# Fitting a minibinder to the helical domain of PI3K-C2β

A helical surface offers a binder few free backbone groups, so recognition depends largely on fitting side chains together without burying unpaired polar atoms. The site studied here, on the PIK helical domain of human phosphatidylinositol 4-phosphate 3-kinase C2 domain-containing subunit beta, mixed aliphatic residues, cysteines and a tyrosine with charged neighbors. The starting design, a 64-residue minibinder, faced it with four β-strands.

Target sequence: RYEFGSLREEDQRKLKDIMQKESLYWLTDADKKRLWEKRYYCHSEVSSLPLVLASAPSWEWACLPDIYVLLKQWTHMNHQDALGLLHATFPDQEVRRMAVQWIGSLSDAELLDYLPQLVQALKYECYLDSPLVRFLLKRAVSDLRVTHYFFWLLKDGLKDSQFSIRYQYLLAALLCC

Starting binder sequence: GKRVRVVTIIIMPEGLFVQVEEAPEELYEFDDEDDPLLIRFDQYIDEETGSLILVLTLIIRLNN

Co-folded model of the target and the binder:
């Protein structure tokens, strides 16, 4: 029922123009209103989910059901877009859990390529217990290359004293495993 | 019997405390047959000091 192609041709063009923006930073208030009004039509459009979520008028508890229903209907997400949901723009734990679930399909070799970005994303977590932390620990235990690279990225991260306790307990966990 | 390693990391304002022990695997329920790791996070308020204490527990299968 909610298909992008069923929208008026003018609306399709306007939405695609917005979706060509390279950064959430460039979305105007008019862009956000247009994306949010048509949010249920965008589920098959590549790279649109971070833009649609950034367009949500409110993240208060009463508005969360609409956001979570939208997330469950989304059918097309690549790993780079899922990483976009793990940045500071999206502190909501259910959003971050879904992003981790989508990243879960990475092979161990592919995970090594994303690992620096994922370790950086730990700095954006509001809680020490998070889907991202659990994901990284489980993948490290299962693959020695992941463990080794994760360890060195965490050790390098100790230079940032703001997040040192967060990295210290993860290093302790890796050493004891 | 199958064995697990139980790693307990206690996060307190004054620092980290780490304890490692071994236990029978049957004391724990893993999510999947192939899952090598069970993770628990707990938190407490120390009633005497009012401090937040976070506890990470890792249960790792040793059955190779």
């Amino acid at each position: 029922r909610y298909e992008f192609g069923s929208l008026r041709e003018e609306d399709q063009r306007k939405l695609k123009d917005i979706m060509q923006k390279e950064s959430l930073y460039w979305l105007t208030d008019a862009d956000k209103k247009r994306l949010w009004e048509k949010r249920y039509y965008c589920h098959s459009e590549v790279s649109s989910l971070p833009l649609v979520l950034a367009s949500a008028p409110s993240w208060e508890w009463a508005c969360l059901p609409d956001i979570y229903v939208l997330l469950k209907q989304w059918t097309h997400m690549n790993h780079q877009d899922a990483l976009g949901l793990l940045h500071a723009t999206f502190p909501d734990q259910e959003v971050r859990r879904m992003a981790v679930q989508w990243i879960g399909s990475l092979s161990d070799a592919e995970l090594l390529d994303y690992l620096p970005q994922l370790v950086q994303a730990l700095k954006y977590e509001c809680y020490l217990d998070s889907p991202l932390v659990r994901f990284l620990l489980k993948r490290a235990v299962s693959d020695l290359r992941v463990t080794h690279y994760f360890f060195w990225l965490l050790k390098d991260g100790l230079k940032d004293s703001q997040f040192s306790i967060r990295y210290q307990y993860l290093l302790a966990a890796l050493l004891c495993c | 019997g199958k064995r697990v390693r139980v790693v307990t990391i206690i996060i307190m304002p004054e620092g980290l405390f780490v304890q490692v022990e071994e236990a029978p695997e049957e004391l724990y329920e893993f999510d999947d047959e192939d899952d090598p790791l069970l993770i628990r996070f707990d938190q407490y308020i120390d009633e005497e000091t009012g401090s937040l204490i976070l506890v990470l527990t890792l249960i790792i299968r040793l059955n190779n």

Every structure and binding outcome described here was computed, and none was measured.

## Strand 1 and the target's alanine pair

The first mutant, I9→W, was predicted to bind far worse than the starting design. Binder I9 had rested against target A172 and A173, whereas the tryptophan mutant could not be placed reliably. Alanines let a partner come close to a helix, so there was probably too little room for an indole ring. The starting design remained the current lead.

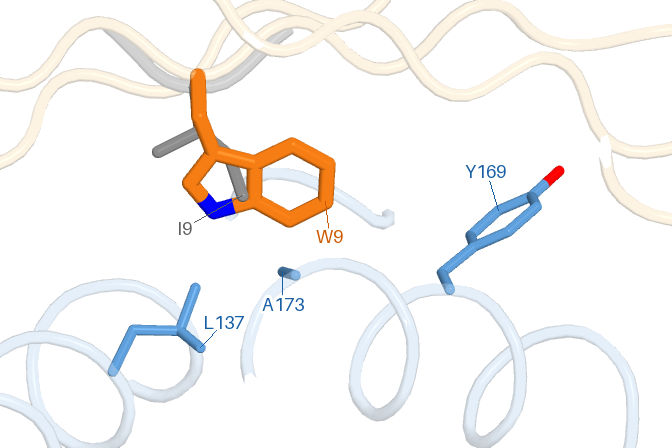
I9→W, with the old binder laid onto the new pose, the old side chain in gray, the new one in orange and target L137, Y169 and A173 in blue. Throughout, dashed lines are the polar contacts of just the one model drawn; only those that persist from model to model count as bonds in the text.

## The patch around target L128

L54→N was favored by the calculation and became the current lead. On binder strand 4, asparagine touched target L128 as leucine had, and binder I11 now reached L128 too. The smaller, polar residue may have let the sheet settle differently against this target loop.

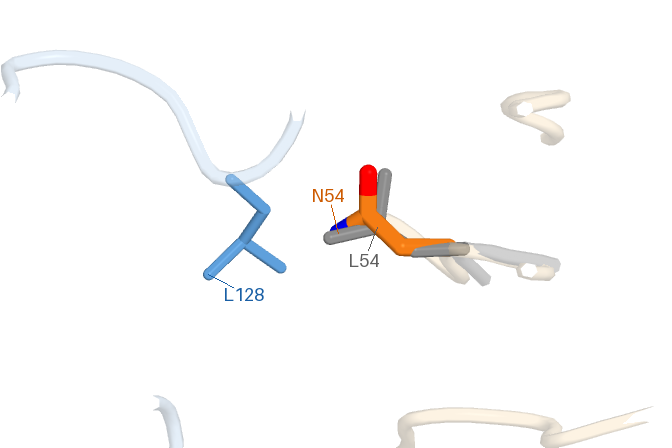
L54→N beside target L128.

N54→D was predicted to be neutral, so asparagine stayed. Aspartate kept the contact with target L128, suggesting that a negative charge was tolerated here. Binder F41 traded target Y169 for R134, binder I11 left L128, and binder R5 lost its hydrogen bond to the backbone of target C176.

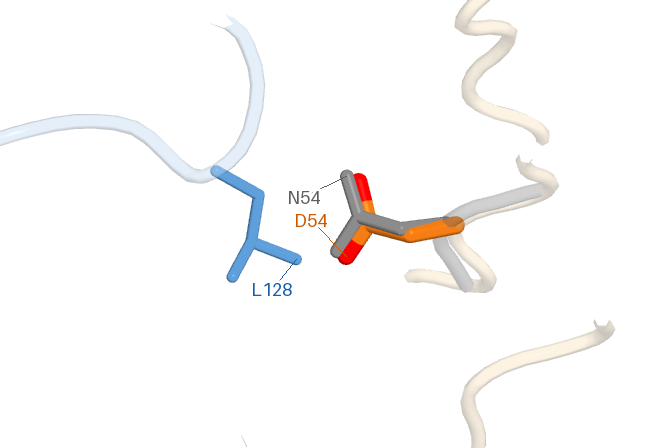
N54→D beside target L128.

The combination of I11→F, F41→Y and I60→V was predicted to be strongly deleterious and was dropped. Binder position 11 still met target L128, I165 and Y169, and position 60 still met C177. On strand 3, Y41 kept target L128 and D129 but lost V133 and Y169. Binder I9 and I39 also lost target A172 and K138, respectively. A hydroxyl is costly to bury without a partner, which made the tyrosine a plausible cause, but none of these mutations was tested alone.

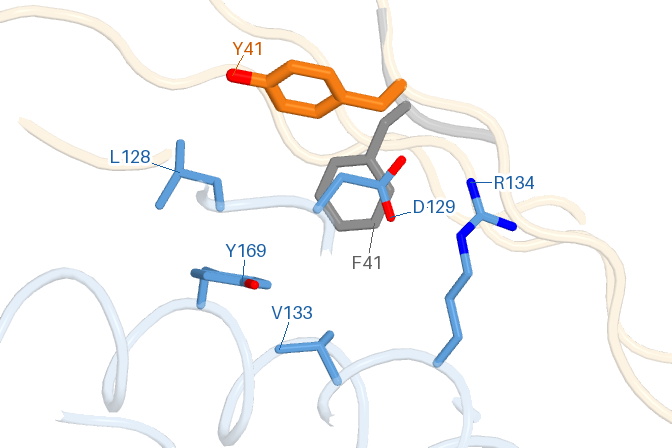
F41→Y among target L128, D129, V133, R134 and Y169.

## The sheet around target Y169 and its outlying positions

L56→M was predicted to strengthen binding and was carried forward with N54. Both side chains lay against target Y169 from binder strand 4. Flexible, unbranched methionine might have fitted the ring more comfortably, but the unchanged contacts did not explain the gain.

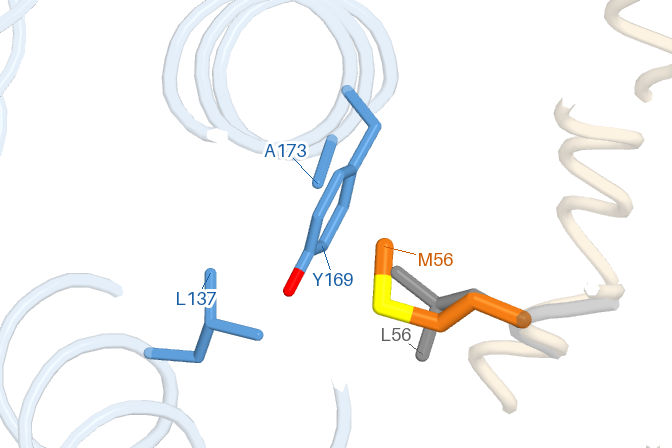
L56→M near target L137, Y169 and A173.

A mutant carrying I9→V, Y44→F and L62→I was predicted to bind better, and all three mutations entered the current lead. Binder V9 kept target A173 and exchanged A172 for Y169, while binder M56 gained L170. The R5 hydrogen bond disappeared, as did the contacts of binder F41 with target V133 and binder L58 with A173. Positions 44, on strand 3, and 62, in a loop, had no consistent target contact before or after. This pointed toward valine, although the mutant could not separate the contributions.

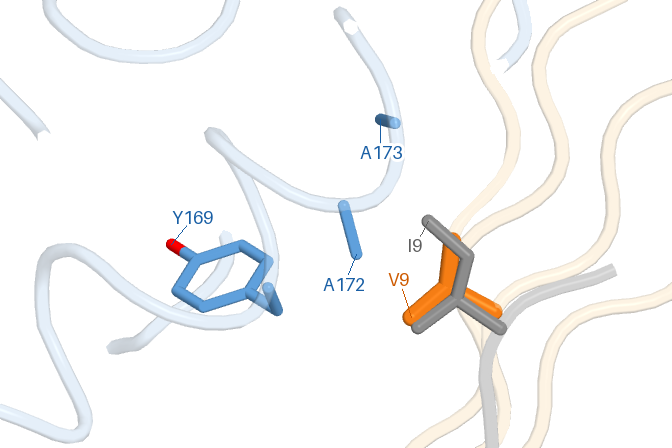
I9→V facing target Y169, A172 and A173.

L52→I made no appreciable difference to predicted binding and was not kept. Neither isomer engaged the target consistently from this strand 4 position, so moving the side-chain branch presumably mattered little.

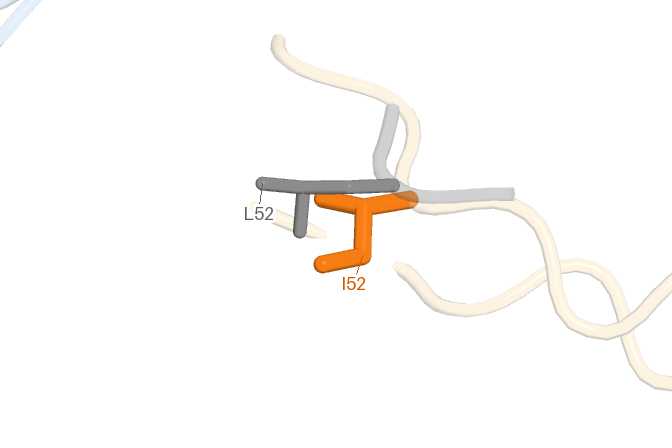
L52→I, with no target residue close enough to be drawn.

The reversion V9→I was slightly disfavored by the calculation, and valine was retained. Isoleucine shifted from target Y169 back to A172 and restored the R5 hydrogen bond and the contact of binder L58 with A173, while binder M56 lost target L170. Because F44 and I62 remained, this isolated a small advantage for valine. Together with the tryptophan result, it suggested that space at position 9 was limited.

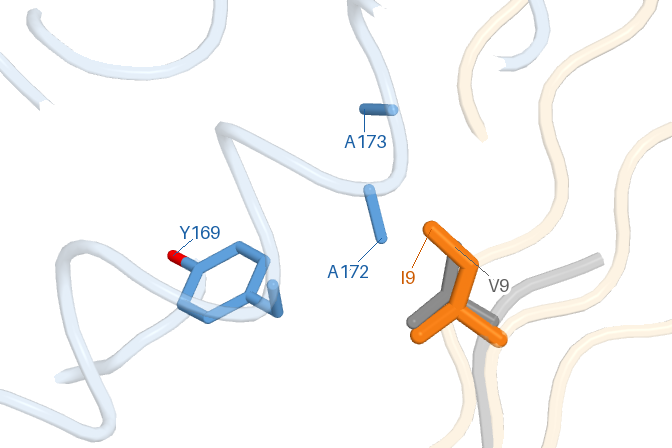
V9→I facing target Y169, A172 and A173.

Another reversion, M56→L, was predicted to be neutral, and the current lead kept methionine. Leucine held target Y169 but not L170. In possible compensation, binder L37 gained a backbone hydrogen bond to target K138, and binder F41 regained V133. Methionine's earlier advantage therefore seemed to depend on the surrounding sequence.

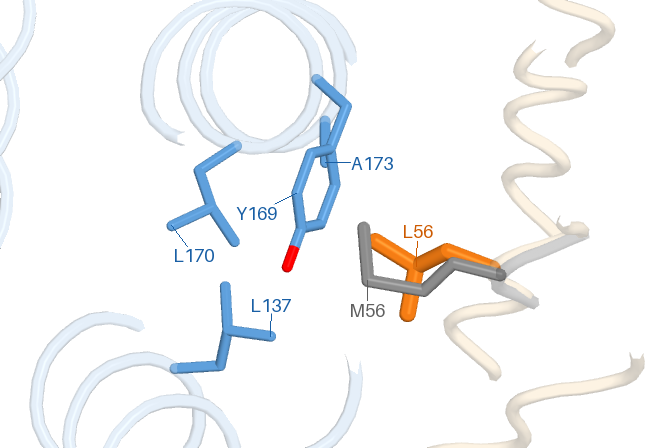
M56→L near target L137, Y169, L170 and A173.

## Strand 3 along target residues 128 to 141

With L37→S, predicted binding stayed about level, and the mutation was not adopted. Binder L37 had covered target L137, K138 and V141. Serine kept V141 and made a backbone hydrogen bond to K138, while binder L58 and I60 also reached V141. These new contacts may have offset the lost nonpolar surface.

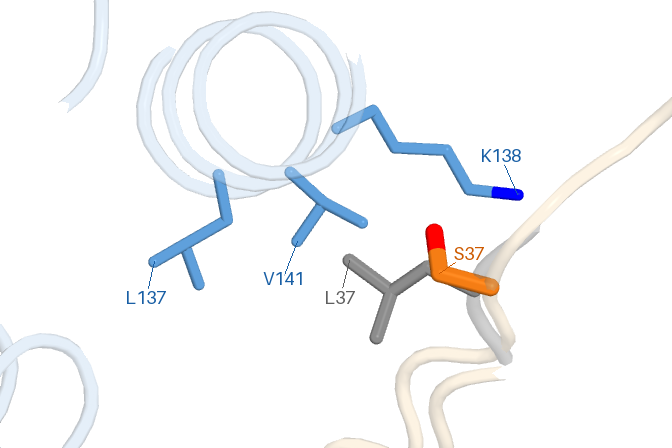
L37→S beside target L137, K138 and V141.

F41→H was predicted to weaken binding greatly and was discarded. The binder's phenyl ring had spanned target L128, D129 and Y169, but histidine touched only D129. Along the same strand, L37 lost target V141 and I39 lost K138. The smaller, more polar ring probably could not replace phenylalanine's hydrophobic packing, despite new contacts from binder M56 and L58. Separation from Y169 was unlikely to be the whole cause, since it had also occurred in the neutral N54→D mutant.

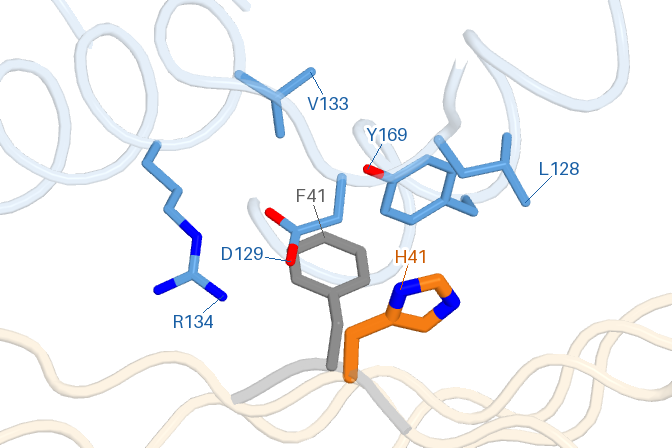
F41→H among target L128, D129, V133, R134 and Y169.

## The binder's loops and strand 2

Together, P36→K, L38→D and E47→P were predicted to be neutral, leaving the current lead unchanged. In the loop before strand 3, binder K36 kept proline's contact with target V141 and added a hydrogen bond to its backbone. However, the salt bridge between binder D35 and target K138 was lost, so gains and losses may have canceled. Positions 38, on strand 3, and 47, in a loop, had no lasting target contact in either form.

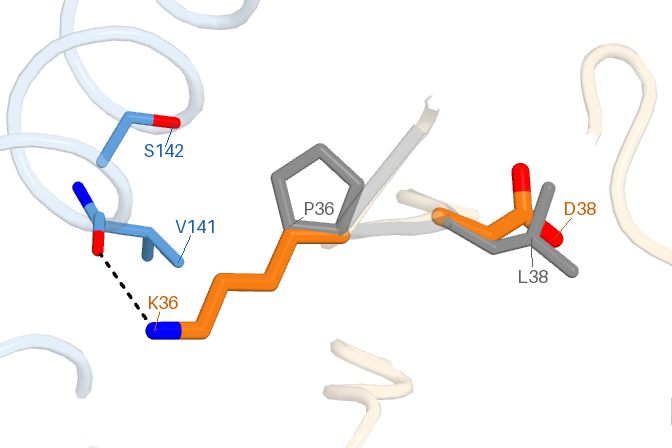
P36→K and L38→D with target V141 and S142.

The calculation neither favored nor disfavored V18→W, and valine stayed. From binder strand 2, V18 had touched target C176, and tryptophan reached A172 as well. Binder L16 gained target I165, while binder M56 lost L170. Unlike position 9, this position apparently had room for an indole, although the added bulk brought no predicted benefit.

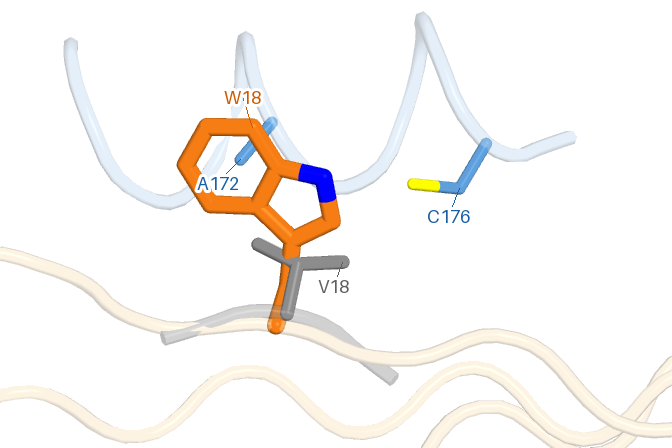
V18→W beside target A172 and C176.

D35→E was predicted to bind about as well as the current lead and was not carried forward. Both acids formed a salt bridge from the binder loop to target K138, and the longer glutamate also lay against the lysine. Either length evidently sufficed to pair the charges.

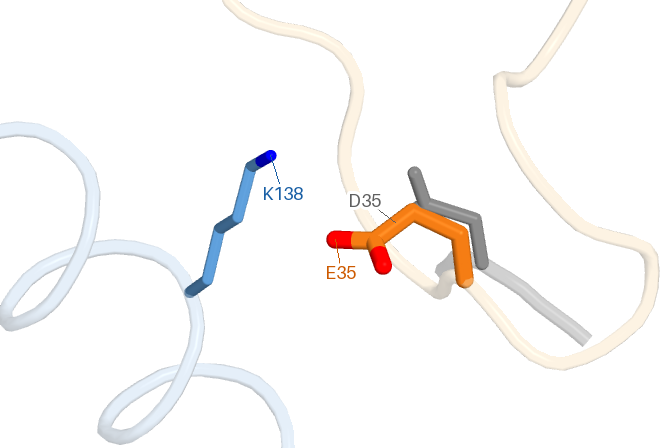
D35→E beside target K138.

## The interface as a whole

The best design carried I9→V, Y44→F, L54→N, L56→M and L62→I. It was predicted to bind far better than the starting design, with a confidently modelled interface.

Final binder sequence: GKRVRVVTVIIMPEGLFVQVEEAPEELYEFDDEDDPLLIRFDQFIDEETGSLINVMTLIIRINN

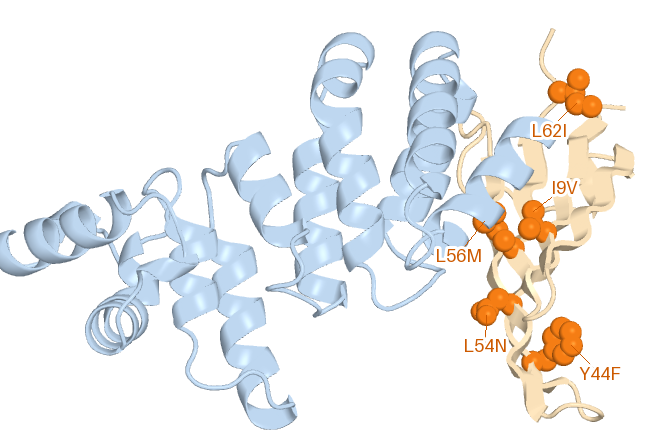
The final complex, with the target in pale blue, the binder in pale orange and the side chains that differ from the start as orange spheres.

The predictions favored a largely nonpolar sheet face. Binder V9, I11, L16, F41 and M56 gathered around target Y169, while V7, V18, V20 and I60 covered target C176 and C177. Binder L37 and I39 lay along target L137 and K138, supported by a backbone hydrogen bond from I39 to R134 and an acid at position 35 paired with K138.

The clearest preferences were for phenylalanine at binder position 41 and a small aliphatic residue at 9, with valine slightly ahead of isoleucine. Position 54 favored asparagine over leucine and accepted aspartate equally, while 56 took methionine or leucine in the final background. Extra bulk at 18 and extra length at 35 offered no predicted gain. The changes to avoid, by these calculations, were tryptophan at 9, histidine at 41, and the combination of F11, Y41 and V60.